Editing a nanobody against a DUF4154 domain-containing protein

The target, from Pseudomonadales: MLRALVYTLGVLLSSLGYAEDEAQLKAAFVYNFTKYVTWPLATEQANGQLRVCVSGKGAYTDELSQLAGREVRTFRIEVVNLSMGDALDGCQVVYVTGEDVRKILPKTQDKAILTISDDPDFVERGGIIGLITEGRRIRFDINLGRAKASQLQISSRLLQLARRVE

The starting nanobody: DVQLVESGGGLVQAGGSLGLSCAASGTIFFPLRYGWYRQAPGKQREMVATSTSSGRTYYADSAKGRFTISRDNAKNTVYLQMNSLKPEDTAVYYCNYRIFYLPAWDKNYWGQGTQVTVSS

The predicted pose of the binder on its target:
Amino acid sequence: MLRALVYTLGVLLSSLGYAEDEAQLKAAFVYNFTKYVTWPLATEQANGQLRVCVSGKGAYTDELSQLAGREVRTFRIEVVNLSMGDALDGCQVVYVTGEDVRKILPKTQDKAILTISDDPDFVERGGIIGLITEGRRIRFDINLGRAKASQLQISSRLLQLARRVE
Amino acid sequence: DVQLVESGGGLVQAGGSLGLSCAASGTIFFPLRYGWYRQAPGKQREMVATSTSSGRTYYADSAKGRFTISRDNAKNTVYLQMNSLKPEDTAVYYCNYRIFYLPAWDKNYWGQGTQVTVSS
């Protein structure tokens, strides 16, 4: 393809690397989301870190760990892997998927936490940003009402890029 | 729309070095991945080096240890430093950005390419 030529070569070799490419792109989406979401002022000025808490293990965990040390406004990103039963009090972002969604999403209520997942229907289940994979393309839905309830501001620019905003 | 212009190609002797640049014009609000690809005559275009917005870099086996991808965010420019060049590195080198952009999905943008020729 190069997308066309790389796609041709990727089809010949793709069975082993396809999940890693998707995980790479999803991590890039997560980083970009942090640039367009604003936490409450006390948080924006208080600790100098934006903590990204990740549930589970997999290729996405490795790719999300690469965010560590990157800067967003006044924040430096820190990445933490969540263990069962961990408190979420230090998290600004929670990435959660699979069966962990049911356990973790309720704990984010009444906290200023940006919740992100690729789990189907994540937004309908009370999440803030849901990633949707359609073939080799990734899109996202936003629950703006939930974001506001969590005292998060989402830039109109990010909202314009969403597939759906509720 | 985003336009990409590569520069820095040319003729170099084996063992030499070249630095490639890719200047992006236009606004890039949601970059996902950027990188360098190459195409030798009669061959398919192949990845040389890529970097995601999250910070991960990837190199083709043929480039590891010899090539370095980097970016200057202030200049909106991506670089490929190529050292220890070999005749088999001879190709047209293309800059690529994968950007999430209206109307509603990610797109790949390509430069026109810059020729690199490595003589023995």

Numbering is sequential along each chain and follows no antibody scheme. The site was mostly helical, with a hydrophobic patch (target Phe29, Phe33, Leu158, Leu161) flanked by polar residues (Gln24, Glu63, Gln66) and strand arginines (Arg70, Arg137, Arg139). The nanobody's CDR1 lay on the patch, CDR2 near Gln24 and Glu63, and CDR3 between Leu161 and Arg137. All structures and binding effects here were computed, and none was measured. Every edit is to the binder, and each variant is compared with the working design, the best up to that point.

1. Leu32→Ser/Leu102→Gly/Ala104→Met changed CDR1 and CDR3 together. Leu32 had packed on target Ala28 and Phe29, Leu102 on Leu161, and Ala104 had grazed Arg139. The combination was predicted to be strongly deleterious and was dropped. No reliable pose emerged, perhaps because two hydrophobic contacts were stripped at once.

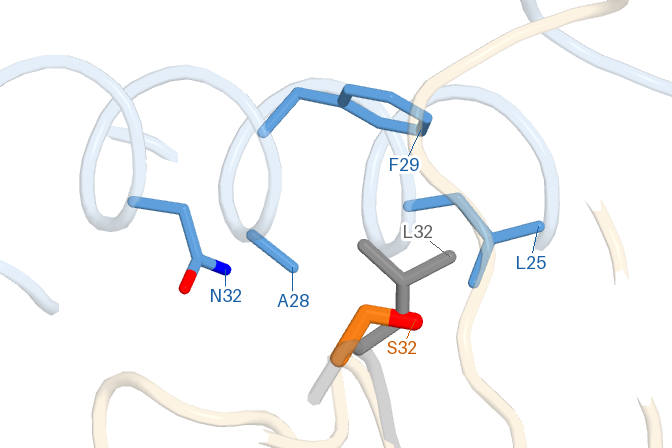
Leu32→Ser overlaid on the earlier pose near target Ala28 and Phe29, with the old side chain gray, the new one orange and target residues blue. Dashes in these pictures mark polar contacts in a single prediction; the text counts only contacts that most of the models share.

2. Phe100→Leu shrank a CDR3 side chain that rested on target Phe29, Phe140 and Leu161. It was predicted to improve binding and entered the working design. Leucine kept Phe29 and Leu161 but gave up Phe140. Binder Pro103 gained packing on target Ala162, while binder Thr52 left Gln24. The smaller hydrophobe may have let CDR3 settle more comfortably.

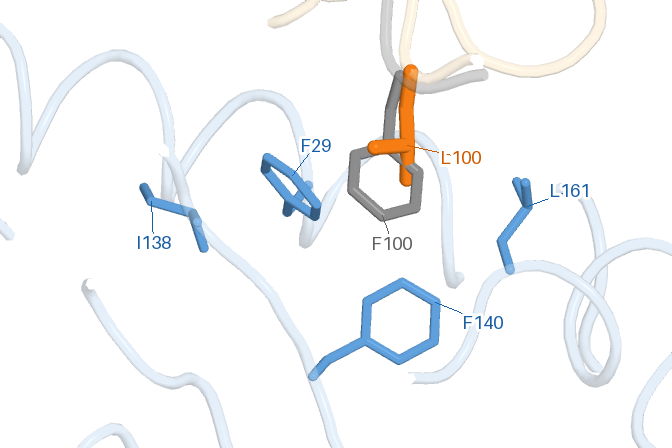
Phe100→Leu with target Phe29, Phe140 and Leu161.

3. Pro31→Ala/Ser54→His/Leu102→Ile involved all three loops. Pro31 had made a backbone hydrogen bond to target Asn32, Ser54 had packed on Ala27 and Leu67, and Leu102 now only brushed Leu161. The variant was predicted to impair binding and was set aside. Ala31 kept the bond, Ile102 packed on Leu161, and His54 extended to target Ala28, Tyr31, Gln66 and Arg70. However, binder Tyr58 switched its hydrogen bond from Gln24 to Glu63, and binder Pro103 and Ala104 lost their holds on Ala162 and Arg137. Histidine's bulk may have shifted the binder, though its effect was not isolated.

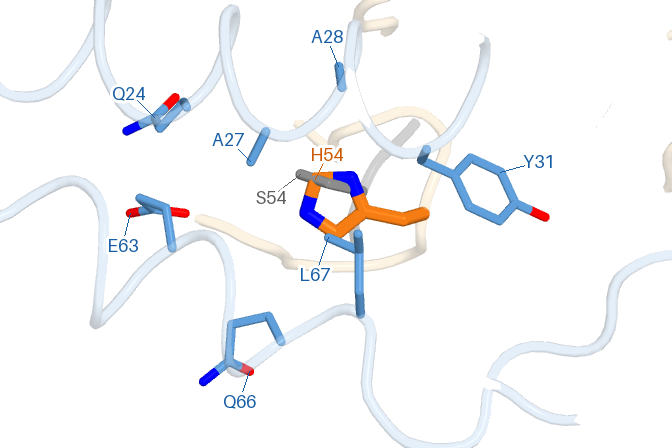
Ser54→His with target Ala27, Tyr31, Gln66 and Leu67.

4. Phe30→Leu altered the CDR1 residue nestled among target Phe29, Asn32, Phe33, Leu158 and Leu161. The predicted effect was severely deleterious, and phenylalanine stayed. With no dependable pose, the reason can only be inferred: this pocket probably needs a broad aromatic ring, which leucine cannot replace merely by being hydrophobic.

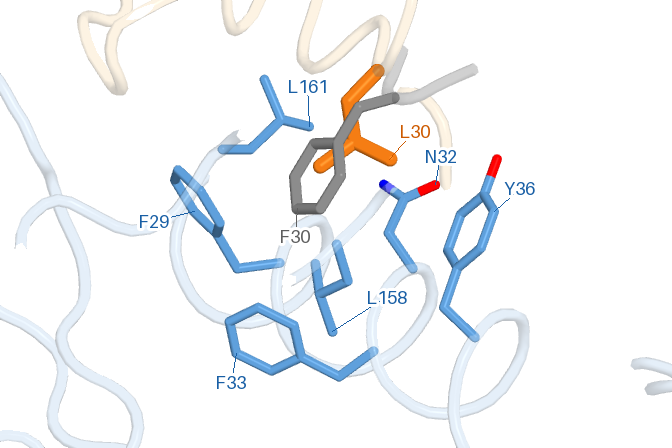
Phe30→Leu with target Phe29, Phe33, Leu158 and Leu161.

5. Arg98→Tyr replaced a CDR3 charge that lightly touched target Leu25 and Arg136. The edit was predicted to be neutral and was not adopted. Tyrosine also just grazed Leu25, suggesting that neither side chain contributed much.

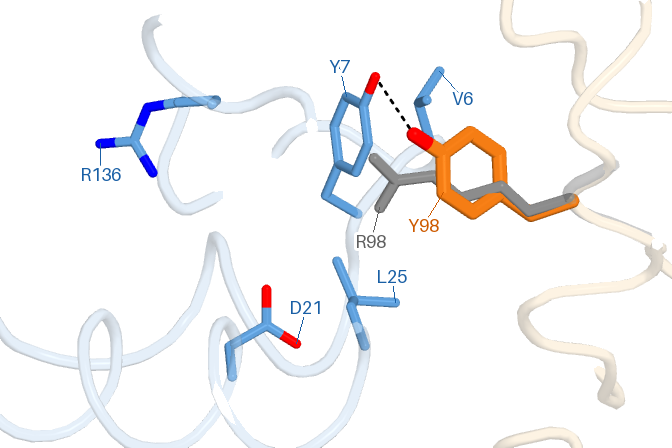
Arg98→Tyr with target Asp21, Leu25 and Arg136.

6. In Pro31→Gly/Arg56→Gln/Leu100→Met, the proline had bonded through its backbone to target Asn32, the arginine had formed a salt bridge with Glu63 and packed on Gln66, and the leucine had lain on Phe29 and Leu161. Binding was predicted to be greatly impaired, so the working design stood. The complex could not be modelled with confidence. Glycine may have loosened CDR1, and glutamine cannot form a salt bridge, but the edits' effects were inseparable.

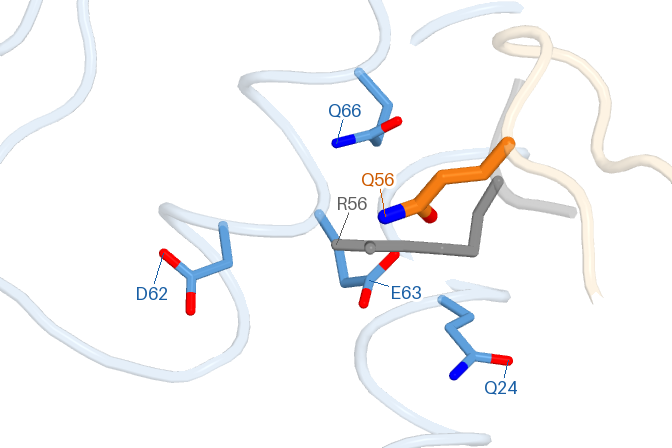
Arg56→Gln overlaid on the earlier pose, with target Glu63 and Gln66.

7. Leu32→Asn/Arg56→Asp/Asp106→Phe changed residues that had, respectively, packed on target Phe29, paired with Glu63 and brushed Arg137. This set was predicted to be highly deleterious and was discarded. It gave no trustworthy pose. Asparagine is a poor partner for an aromatic surface, and aspartate would face Glu63 with a like charge, so either could have contributed.

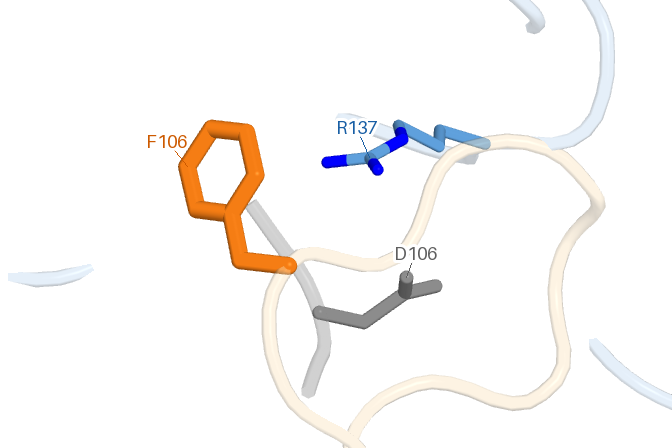
Asp106→Phe overlaid on the earlier pose, with target Arg137.

8. Phe29→Met/Leu100→Phe/Leu102→Tyr rearranged the hydrophobic contacts. Binder Phe29 had packed on target Tyr36, Arg157, Leu158 and Leu161, with a backbone bond to Tyr36. Leu100 had touched target Phe29 and Leu161, and Leu102 had skimmed Leu161. The variant was predicted to impair binding sharply and went no further. Its placement was uncertain. It undid the gain-giving edit of variant 2, and two added rings near target Leu161 may have crowded each other.

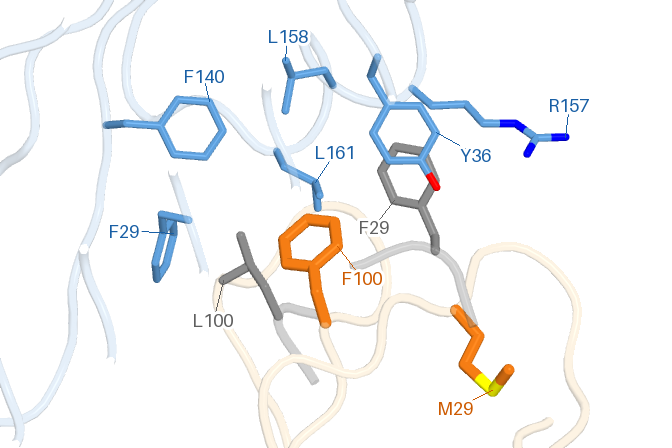
Phe29→Met and Leu100→Phe overlaid on the earlier pose, with target Phe29, Tyr36, Phe140 and Leu161.

9. Ser54→Ala/Arg98→Tyr/Ala104→Ser came next. Ser54 had packed on target Ala27 and Leu67, Arg98 had grazed Leu25 and Arg136, and Ala104 had made a backbone bond to Arg137. Together the edits were predicted to be beneficial, and all were carried forward. Ala54 packed only on Ala27, Tyr98 had no persistent contact, and Ser104 lightly touched Arg137 and Arg139. These sparser contacts do not explain the gain. Arg98→Tyr had been neutral alone, which points tentatively to the other edits or the combination.

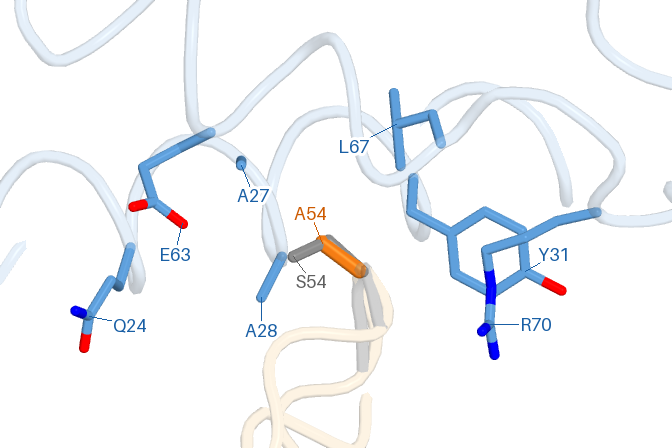
Ser54→Ala with target Ala27, Tyr31 and Leu67.

10. Phe29→Leu removed a CDR1 ring that lay against target Tyr36, Arg157 and Leu161. Its predicted effect was neutral, leaving the working design unchanged. Leucine packed on Arg157 and made a backbone bond to Tyr36. Unlike its neighbor at position 30, this position apparently did not need an aromatic ring.

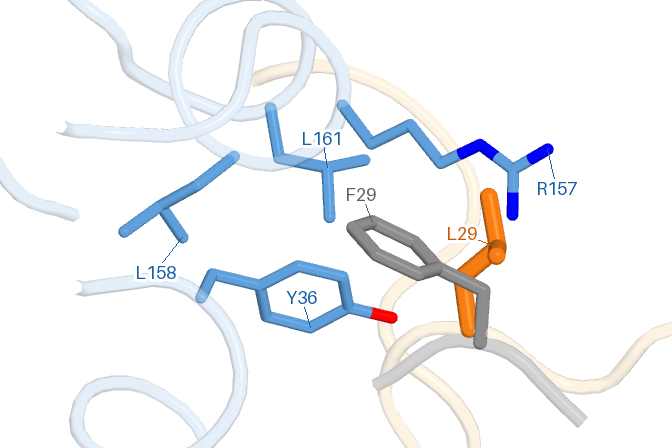
Phe29→Leu with target Tyr36, Arg157 and Leu161.

11. Leu32→Ser/Gly55→Asn/Ser104→Phe replaced the leucine on target Ala28 and Phe29, a glycine just touching Gln66 and Arg70, and a serine just touching Arg137 and Arg139. The result was predicted to be strongly deleterious, and none of the edits was kept. No convincing pose was found. As in variants 1 and 7, position 32 had become polar, making it the common suspect.

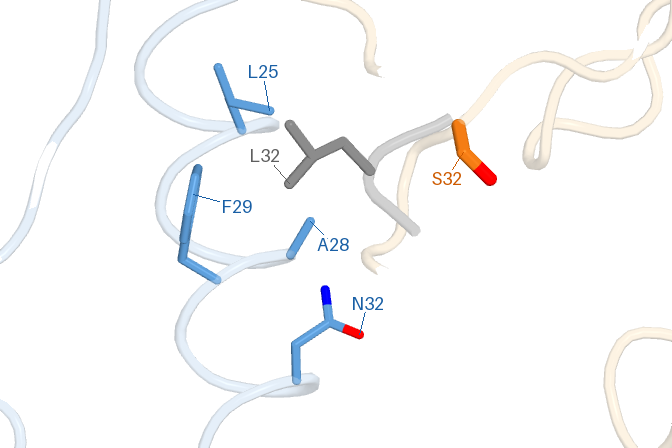
Leu32→Ser with target Leu25, Ala28, Phe29 and Asn32.

12. Ala54→Val enlarged the CDR2 side chain resting on target Ala27. It was predicted to impair binding, and alanine was retained. Valine instead packed on target Tyr31, Gln66 and Leu67 and took over the backbone bond to Arg70 from binder Ser53. Binder Arg56 and Pro103 lost packing, while binder Phe29, Tyr98 and Leu102 gained contacts. The branched side chain probably displaced the loop, echoing His54: touching more of the target need not mean fitting it better.

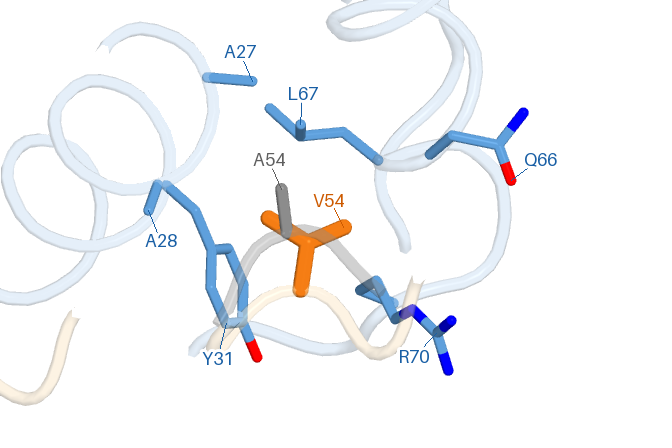
Ala54→Val with target Ala27, Tyr31, Gln66, Leu67 and Arg70.

13. In Phe30→Met/Arg33→Glu/Ala54→Leu, Phe30 had filled the hydrophobic pocket, now including target Phe140, Arg33 had brushed Gln24 and Leu25, and Ala54 had sat on Ala27. A large impairment of binding was predicted, and the variant was rejected. It lacked a credible pose, and each edit was plausibly costly. The pocket lost its ring, position 54 grew, and an acid replaced the arginine that had paired with target Asp21 in the starting design.

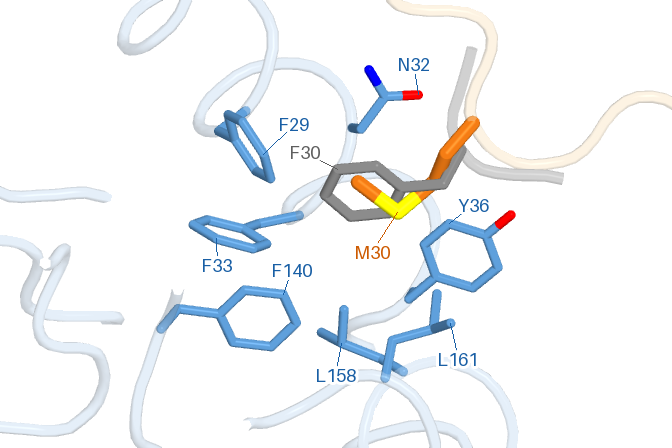
Phe30→Met with target Phe29, Phe33, Phe140, Leu158 and Leu161.

14. Ser53→Thr/Leu102→Asp/Asp106→Ser changed a serine whose backbone bonded to target Arg70, a leucine skimming Leu161, and an aspartate now in a salt bridge with Arg137. The set was predicted to be neutral and was not taken up. Thr53 made only light contacts, but binder Ala54 picked up the Arg70 bond. Asp102 still grazed Leu161, and Ser106 had no steady partner. Unless opposing effects cancelled, neither Leu102 nor that salt bridge mattered much.

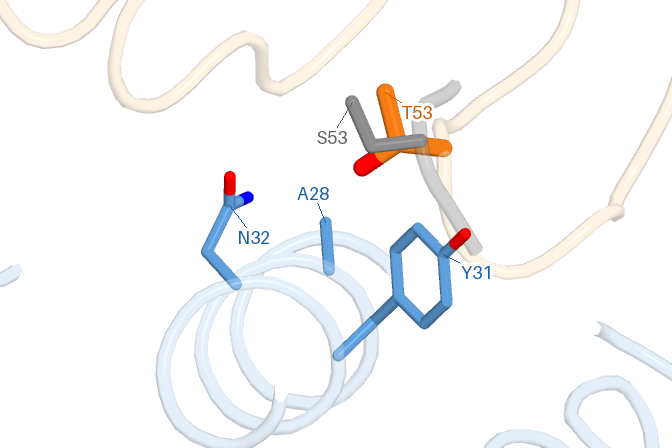
Ser53→Thr with target Ala28, Tyr31 and Asn32.

15. Pro31→Lys put a long, charged side chain on the CDR1 residue whose backbone bonded to target Asn32. This was predicted to be severely deleterious, so proline remained. No pose could be assigned reliably. Lysine may have been repelled by nearby target Lys35, or the loop may have missed proline's rigidity, although Ala31 had preserved the bond in variant 3.

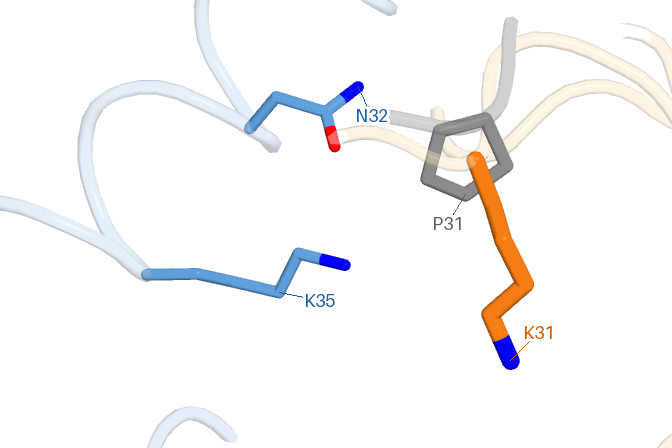
Pro31→Lys overlaid on the earlier pose, with target Asn32 and Lys35.

16. Leu32→Ala trimmed the side chain packed on target Ala28 and Phe29. The edit was predicted to impair binding greatly and was dropped. The binder again had no well-defined placement. Since alanine is nonpolar, leucine's bulk seems to matter, and its loss could have sufficed to spoil variants 1, 7 and 11.

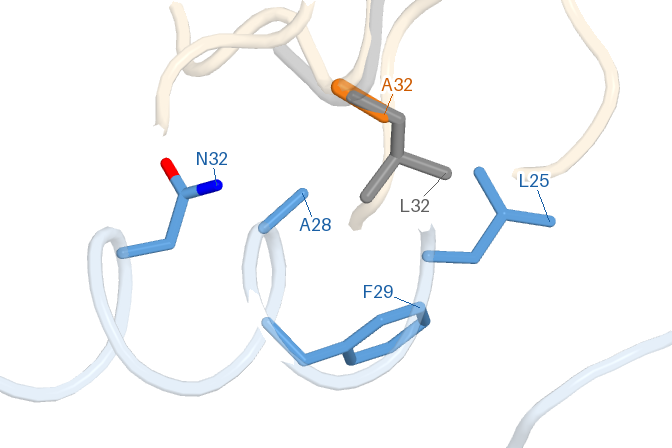
Leu32→Ala overlaid on the earlier pose, with target Ala28 and Phe29.

17. Phe29→Leu/Tyr58→Ile/Ser104→Tyr edited each loop. Binder Phe29 had packed on target Tyr36, Arg157 and Leu161, Tyr58 had packed on and hydrogen-bonded to Gln24, and Ser104 had grazed Arg137 and Arg139. The variant was predicted to improve binding and became the working design. Leu29 behaved as in variant 10, and Ile58 scarcely reached Gln24. Tyr104 packed on target Arg163 and made a backbone bond to Arg139, while binder Tyr98 and Asp106 gained packing on Leu25 and Arg137. A tyrosine ring lies well against arginine, so Tyr104 is a plausible source of the gain, but it was never tested alone.

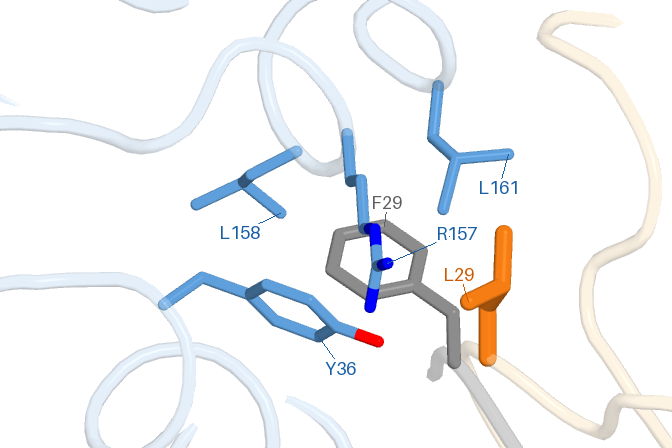
Phe29→Leu with target Tyr36, Arg157, Leu158 and Leu161.

Variant 17 was the best overall, with a confidently modelled interface and predicted binding far better than the starting design's. Its net edits were Phe29→Leu/Ser54→Ala/Tyr58→Ile/Arg98→Tyr/Phe100→Leu/Ala104→Tyr.

The final sequence: DVQLVESGGGLVQAGGSLGLSCAASGTILFPLRYGWYRQAPGKQREMVATSTSAGRTIYADSAKGRFTISRDNAKNTVYLQMNSLKPEDTAVYYCNYYILYLPYWDKNYWGQGTQVTVSS

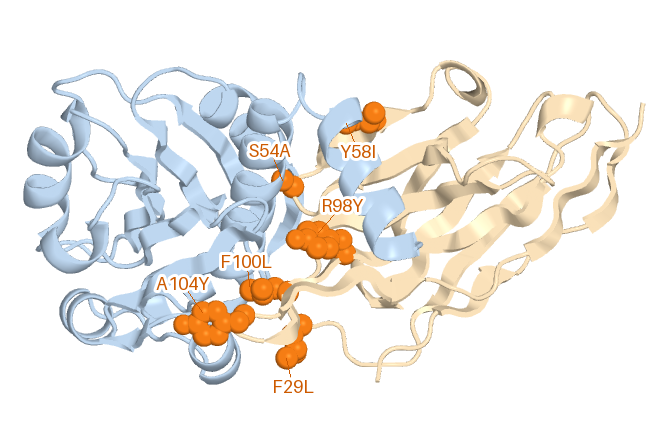
The final complex, with the target pale blue, the binder pale orange and side chains that differ from the start as orange spheres.

Against this target, the predictions favor a CDR1 built on binder Phe30, Pro31 and Leu32: an aromatic ring in the pocket lined by target Phe29, Phe33 and Leu158, a proline whose backbone bonds to target Asn32, and a sizeable hydrophobe on target Ala28 and Phe29. Binder position 29 accepts leucine or phenylalanine. Position 54 is best kept small against target Ala27, and position 100 prefers leucine to phenylalanine.

Around that core, the final model pairs binder Arg33 and Arg56 with target Asp21 and Glu63, and binder Tyr104 and Asp106 with the target's arginines. None of these was tested alone, and Asp106 may be dispensable. Binder positions 98 and 102 appear tolerant. The predictions argue against losing the ring at 30, placing lysine at 31, making 32 small or polar, and adding bulk at 54, even when that bulk brings new contacts.